# Reading a binder interface on L,D-transpeptidase

Target, L,D-transpeptidase from Actinomyces oris (possibly one domain of it): MPHSTENRVVPNGPERFAYQAKAGEKWVDVNLTDSTPTAYEGQKVVYGPILINHGGVGHETVTGNYKIYLRYQAQDMGCTPEWPYCERGVPWVSYWLDSYALHGAPWVKEFGIGTDESSHGCINIPVPDAQAIWQWSEIGTTVVTHY

Starting binder, a 75-residue minibinder: QISEEEALRELFAMQDDPDFFELLVHFIAKMRPELAGGGNSPYQFELSPENRAELKDAKGDPDKQLAIIRRILRR

Structure prediction before any mutation:
Amino acid sequence: MPHSTENRVVPNGPERFAYQAKAGEKWVDVNLTDSTPTAYEGQKVVYGPILINHGGVGHETVTGNYKIYLRYQAQDMGCTPEWPYCERGVPWVSYWLDSYALHGAPWVKEFGIGTDESSHGCINIPVPDAQAIWQWSEIGTTVVTHY
Amino acid sequence: QISEEEALRELFAMQDDPDFFELLVHFIAKMRPELAGGGNSPYQFELSPENRAELKDAKGDPDKQLAIIRRILRR
């Protein structure tokens, strides 16, 4: 579900700020060009960057500034006739918009740019890294997605 | 089951944050998509001034806050 923000290609460098965090604020910077989330407190890196997979062609991960509003230690995803997939016990789930989440992806064999394992818009993270981000984060943690 | 109550309790722990009602709207829309127009942007769903006032009056009472949200989540 693409929406809300223009599809812009923006350089990711010190002269470009998509999000101005408050001092000490917990947030996750998801660079969709590099396929890397990085966890911050203010301007300090506290975890990552991590190689992940995000939405593939036709299911591109939406861009913008969002906040985690719902978290599960584990949750089944899909597994109904309405969904194109079914994954049981998906670990370390943090929803930030609609049904889009950060989560562990134990079914993924290979993470990073050019792999065949794109998602339907969620941010698929190696399980140990998803655990670290989930245990550090909280409801209200900002998730910034951008190219 | 229990993780939905945990999420609501985490939300109420931040109820002085100016983003609290926006996050609560996202939560409600996730649980009851029909309230948000069947998958439309959460910006189309708003808590009424009456519901907002009710939640503010319940500040510091998590069981009362949960009861209010459970009522809103029902038809």

L,D-transpeptidases form cross-links in bacterial cell walls. The site studied here combines strand residues Tyr66 to Tyr72, Tyr95 to Leu97 and Gly140 with loop residues Gln73, Ala74, Asp98, Ser99, Glu138 and Ile139. It offers aromatic rings, greasy side chains, two basic residues (Lys67 and Arg71) and two acids (Asp98 and Glu138). Numbering runs separately along each chain.

Nothing here was measured in a laboratory: the structures and the binding effects are all computational predictions. In each round, replacements are made in the parent sequence, the best design so far. Try guessing each answer before reading it.

## The loop after helix 2

Q: The starting design has no reliable predicted placement on the target. In round 1, what does P42M/Y43N do, in the binder's loop?

A: Predicted binding is improved, and both replacements enter the parent sequence. The contacts do not explain why: neither Met42 nor Asn43 holds a lasting contact with the target, and the old pose is too uncertain for comparison.

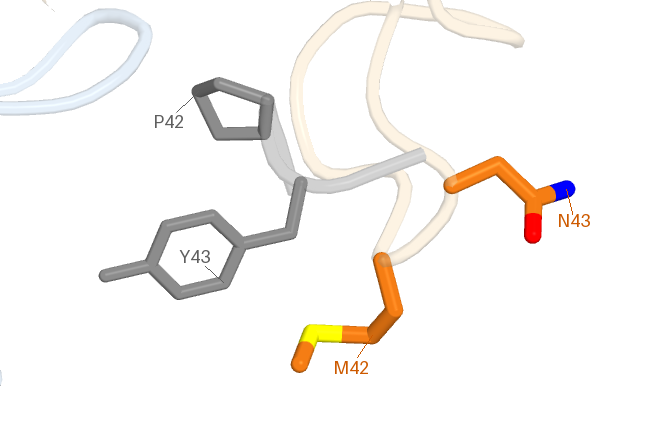
Close-up of P42M/Y43N, with the old binder laid onto the new pose, old side chains gray and new ones orange; no target residue, which would be blue, is close enough to be drawn. Dashes in these pictures mark polar contacts in a single prediction; the text counts only contacts that most of the models share.

## Acids on helices 1 and 2

Q: Round 2 makes the replacement E10L, in helix 1. Can a greasy side chain stand in for an acid here?

A: Predicted binding is greatly reduced, so Glu10 stays. In the parent sequence, Glu10 forms a salt bridge with target Arg71, hydrogen-bonds to the backbone of target Ile139 and rests against that residue. With Leu10 the model finds no dependable pose. Leucine has no charge to pair with Arg71, which probably contributes.

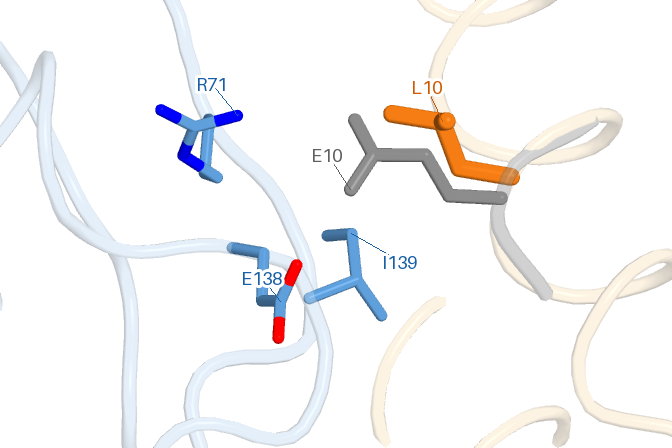
Close-up of E10L, with the variant laid onto the earlier design's pose, near target Arg71, Glu138 and Ile139.

Q: Round 3 turns to helix 2 with D19K. What follows from reversing the charge?

A: This is a far poorer predicted binder, and Asp19 is retained. Asp19 pairs with target Lys67 in a salt bridge and lies against it. Lys19 would set positive charge against positive charge, a likely reason that the predicted placement becomes unreliable.

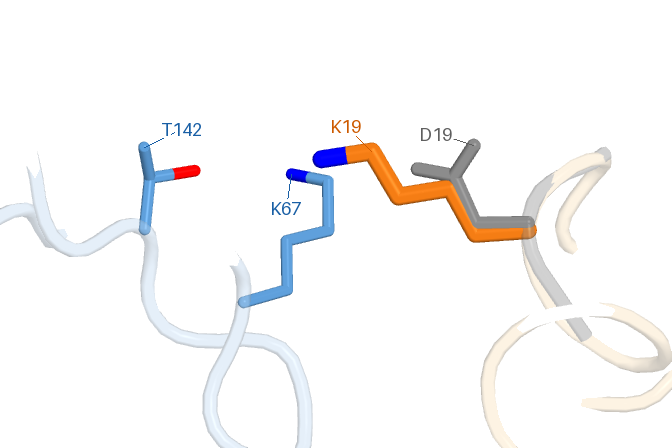
Close-up of D19K, with the variant laid onto the earlier design's pose, near target Lys67 and Thr142.

## The start of helix 1 and the face of helix 2

Q: Round 4 combines S3E/M31K, one replacement near the start of helix 1 and one in helix 2. How do two new charges fare?

A: Predicted binding is reduced, and neither replacement is kept. Ser3 sits against target Tyr72, while Met31 only grazes target Leu70 and Tyr72. The variant has no trustworthy pose. Placing a charge beside greasy Leu70 may be unfavorable, but the pair was tested together, so the fault cannot be assigned.

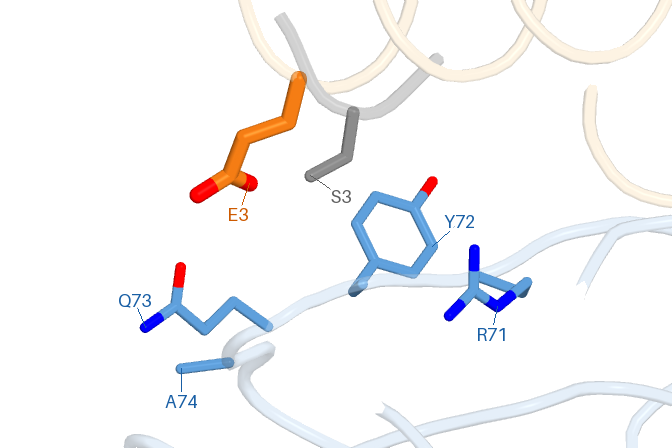
Close-up of S3E near target Arg71, Tyr72, Gln73 and Ala74.

Q: Round 5 revisits both positions with S3Q/M31L. Do uncharged side chains behave differently?

A: The pair is a better predicted binder and joins the parent sequence. Gln3 keeps Ser3's contact with target Tyr72 and adds hydrogen bonds to the backbone of target Gln73 and Ala74. Leu31 makes the same slight contacts as Met31. Elsewhere, binder Lys30 now touches target Ser99. Glutamine's longer polar side chain plausibly helps, though the pair's separate effects are unknown.

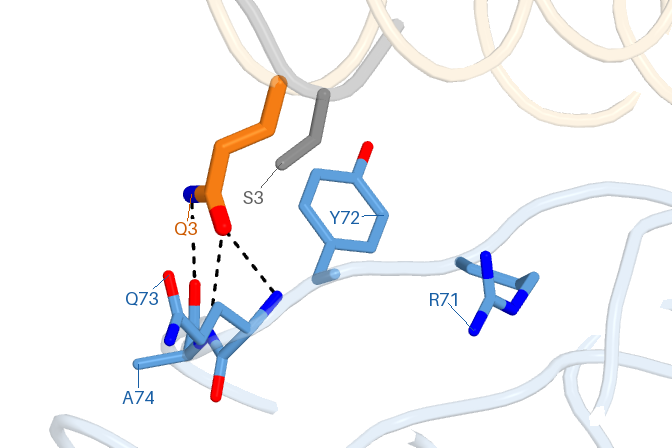
Close-up of S3Q near target Arg71, Tyr72, Gln73 and Ala74.

Q: In round 6, H26Q swaps one polar residue for another in helix 2. Does the ring matter?

A: Predicted binding is improved, and Gln26 is carried forward. Like His26 before it, Gln26 rests against target Tyr69, so the local contact does not explain the gain. The one recorded addition is elsewhere: binder Met14 now meets target Gly140.

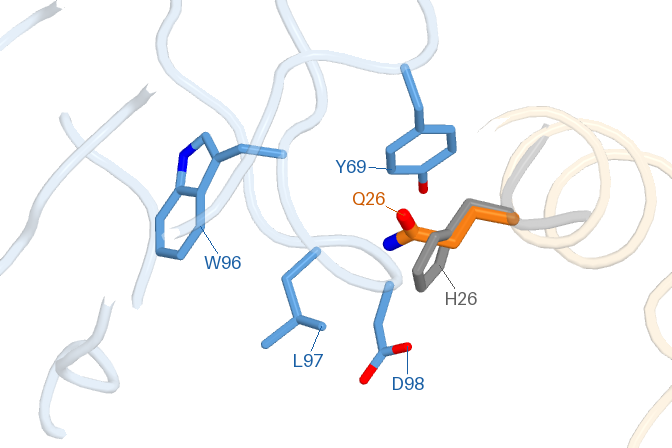
Close-up of H26Q near target Tyr69, Trp96, Leu97 and Asp98.

## Helix 4

Q: Round 7 makes I69V/R70E in the binder's last helix. Can replacements there change the outcome?

A: They give a better predicted binder, and both are kept. None of the old or new side chains has a lasting target contact. The changes appear in the loop instead: Ser41 hydrogen-bonds to target Asp98, the backbone of Met42 does likewise, and Asn43 sits against target Leu97. Glu10 loses its packing against target Arg71. How helix 4 would cause this is not visible in the contacts.

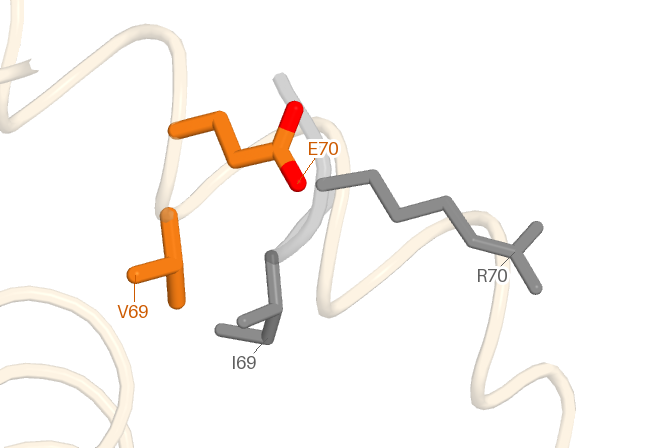
Close-up of I69V/R70E, with the old binder laid onto the new pose; no target residue is close enough to be drawn.

## The loop and the start of helix 1

Q: Round 8 tests S41A/M42I in the loop. Are these small changes tolerated?

A: Predicted binding is reduced, and the parent sequence stands. Ala41 loses the hydrogen bond to target Asp98, as expected of a side chain with no polar group. Ile42 only brushes Asp98, without the backbone hydrogen bond seen at Met42. Gln3 also loses its bond to the backbone of target Ala74. The two replacements cannot be judged separately.

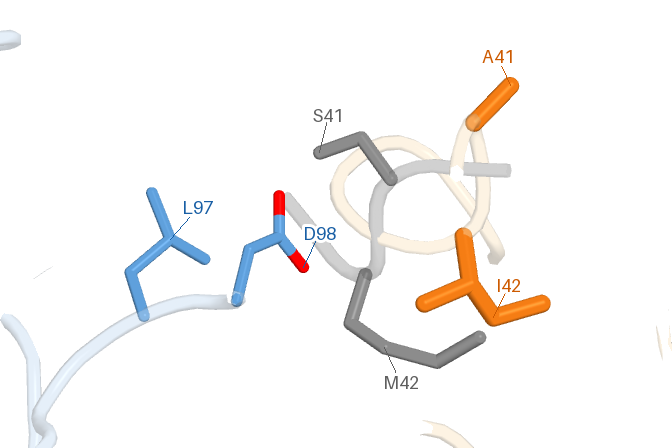
Close-up of S41A/M42I near target Leu97 and Asp98.

Q: In round 9, Q3G strips the side chain from position 3. How much was it contributing?

A: This is a far poorer predicted binder, so Gln3 remains. Gly3 only skims target Arg71 and Tyr72, and the hydrogen bonds to the backbone of Gln73 and Ala74 vanish. The loop's contacts with Asp98 and Leu97 go too. Glycine has no side chain to supply what glutamine did, which probably explains the local loss.

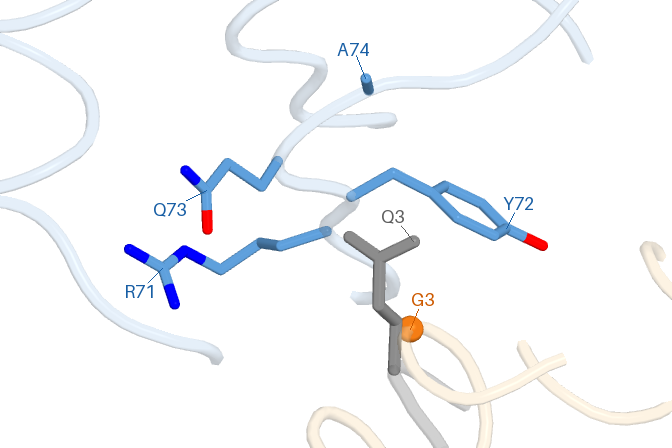
Close-up of Q3G near target Arg71, Tyr72, Gln73 and Ala74.

## The middle of helix 2 and its neighbors

Q: Round 10 makes K30W in helix 2, facing several aromatic target residues. Does a large ring suit them?

A: Predicted binding is reduced, and Lys30 stays for now. Lys30 lies against target Tyr69, Leu70, Tyr95, Asp98 and Ser99. Trp30 keeps the first three and adds Tyr72, but leaves Asp98 and Ser99. Tryptophan cannot offer acidic Asp98 a positive charge, which may be part of the cost.

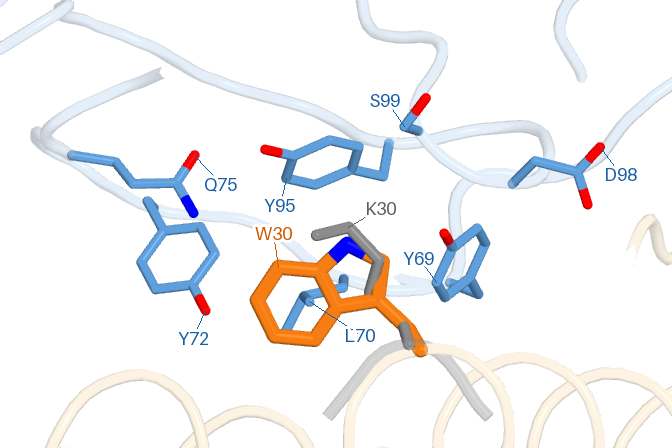
Close-up of K30W near target Tyr69, Leu70, Tyr72, Gln75, Tyr95, Asp98 and Ser99.

Q: Round 11 combines E4D/A7S/K30H/G38L: two replacements in helix 1, one in helix 2 and one in the loop. What does the set do?

A: The set is a better predicted binder, and all four replacements are adopted. Asp4 preserves Glu4's hydrogen bond and packing with target Tyr72. Ser7 hydrogen-bonds to the backbone of target Arg71, where Ala7 made only slight contacts. His30 still lies against Tyr69, Leu70 and Tyr95, and gains hydrogen bonds to Tyr69 and the backbone of Asp98. Position 38 has no lasting contact before or after. Elsewhere, Glu10 packs against Arg71 and Phe27 against Tyr69. Histidine's mix of ring and polar groups may suit this spot, but no single replacement can claim the gain.

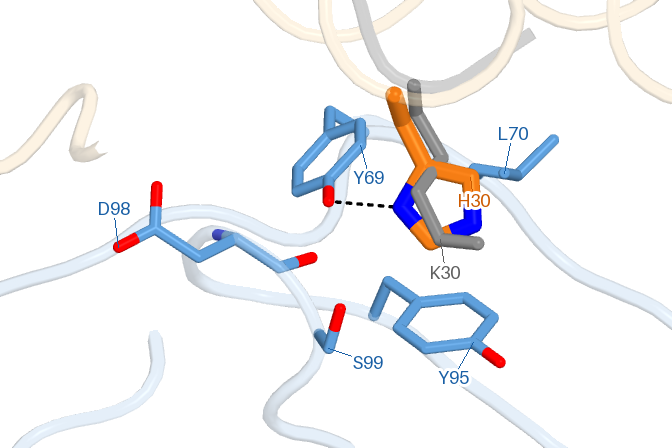
Close-up of K30H near target Tyr69, Leu70, Tyr95, Asp98 and Ser99.

Q: Round 12 pairs D19E/Q26F in helix 2. One keeps its charge and the other becomes aromatic. Is that enough?

A: Predicted binding is greatly reduced, and both are dropped. The parent's Asp19 salt bridge with target Lys67 and Gln26 contact with target Tyr69 can no longer be placed reliably. Phe26 gives up glutamine's polarity, a possible factor, but the longer acid at position 19 could equally be involved.

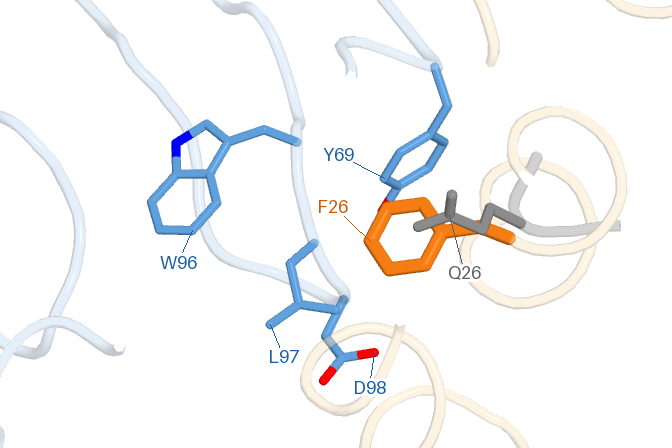
Close-up of Q26F, with the variant laid onto the earlier design's pose, near target Tyr69, Trp96, Leu97 and Asp98.

## Loop position 43

Q: Round 13 makes the single replacement N43Y, restoring the starting design's residue. Does it fit the present parent sequence?

A: It is a far poorer predicted binder, so Asn43 is kept. Asn43 sits against target Leu97; Tyr43 has no lasting contact. The Ser41 and Met42 hydrogen bonds to Asp98 disappear, as does Phe27's packing on Tyr69. Tyrosine's greater bulk may be hard to accommodate here.

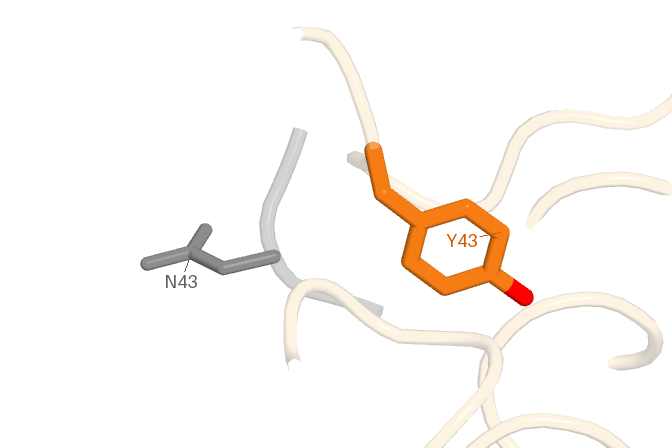
Close-up of N43Y, with the old binder laid onto the new pose; no target residue is close enough to be drawn.

Q: Round 14 uses N43L/E46D, with a greasy residue at 43 and a shorter acid farther along the loop. Does this pair do any better?

A: Predicted binding is again greatly reduced, and neither replacement is kept. Leu43 does not hold the contact with target Leu97, and position 46 has no lasting contact either way. Ser7 gains packing on Leu70, but Phe27 loses Tyr69 and Met42 its backbone hydrogen bond to Asp98. Leucine's lack of polarity may matter, though E46D was changed too.

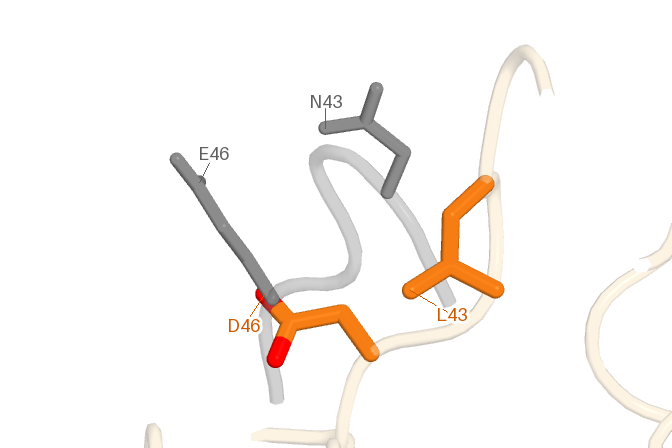
Close-up of N43L/E46D, with the old binder laid onto the new pose; no target residue is close enough to be drawn.

## Helix 1 beside Ile139

Q: Round 15 joins L11M in helix 1 to H30T in helix 2. Can these substitutes keep the interface together?

A: The pair is a far poorer predicted binder and is not carried forward. Leu11 rests against target Ile139, and His30 has the packing and hydrogen bonds gained in round 11. The variant has no dependable pose. Threonine lacks histidine's aromatic ring, a plausible loss beside Tyr69 and Tyr95, but L11M may also contribute.

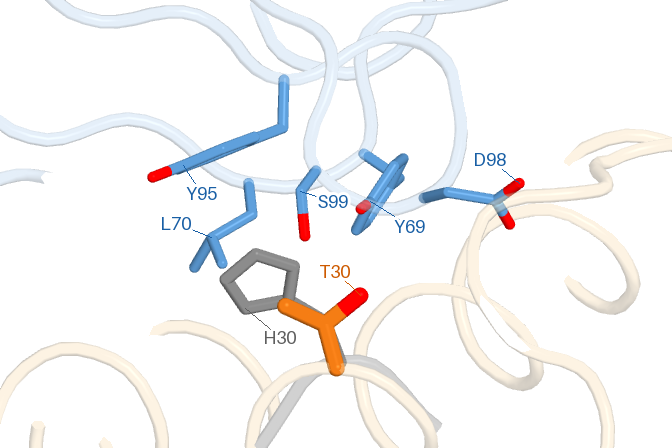
Close-up of H30T, with the variant laid onto the earlier design's pose, near target Tyr69, Leu70, Tyr95, Asp98 and Ser99.

Q: Round 16 makes S7N/L11F, enlarging two side chains in helix 1. Does more surface help?

A: Predicted binding is greatly reduced, and the parent sequence is unchanged. Locally, little seems wrong: Asn7 keeps the hydrogen bond to the backbone of Arg71 and adds packing on Leu70 and Arg71, while Phe11 still meets Ile139. But Glu10 loses packing on Arg71, Met14 on Gly140 and Phe27 on Tyr69. The added bulk may disturb these neighbors; which replacement is responsible is unknown.

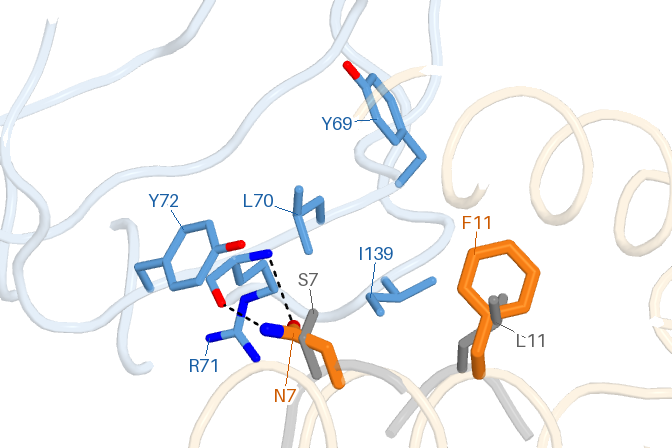
Close-up of S7N/L11F near target Tyr69, Leu70, Arg71, Tyr72 and Ile139.

## What this target wants from a binder

The overall best is the parent sequence set in round 11, a far better predicted binder than the starting design: QIQDEESLRELFAMQDDPDFFELLVQFIAHLRPELAGLGNSMNQFELSPENRAELKDAKGDPDKQLAIVERILRR

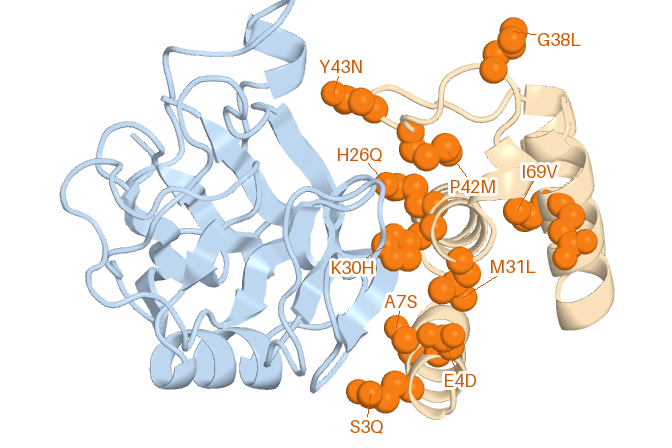
The whole final complex, with the target pale blue, the binder pale orange and side chains that differ from the start shown as orange spheres.

The predictions favor acids at positions 10 and 19, facing Arg71 and Lys67. Losing the charge at 10 or reversing it at 19 is costly, and even glutamate at 19 fails when paired with Phe26. Position 3 favors glutamine, which reaches the backbone beyond Tyr72; glycine is clearly disfavored.

Along helix 2, glutamine at 26 and Phe27 cover Tyr69. Position 30 favors histidine over the alternatives tried, although only tryptophan was tested there alone. In helix 1, Ser7 and Leu11 sit well beside Arg71 and Ile139; larger residues there fared badly as a pair.

In the loop, Ser41 and the backbone of Met42 engage Asp98, while compact, polar Asn43 meets Leu97. Tyrosine at 43 is best avoided, and leucine probably is too. The broader lesson is to check the whole interface: a replacement can keep its own contacts while its neighbors lose theirs.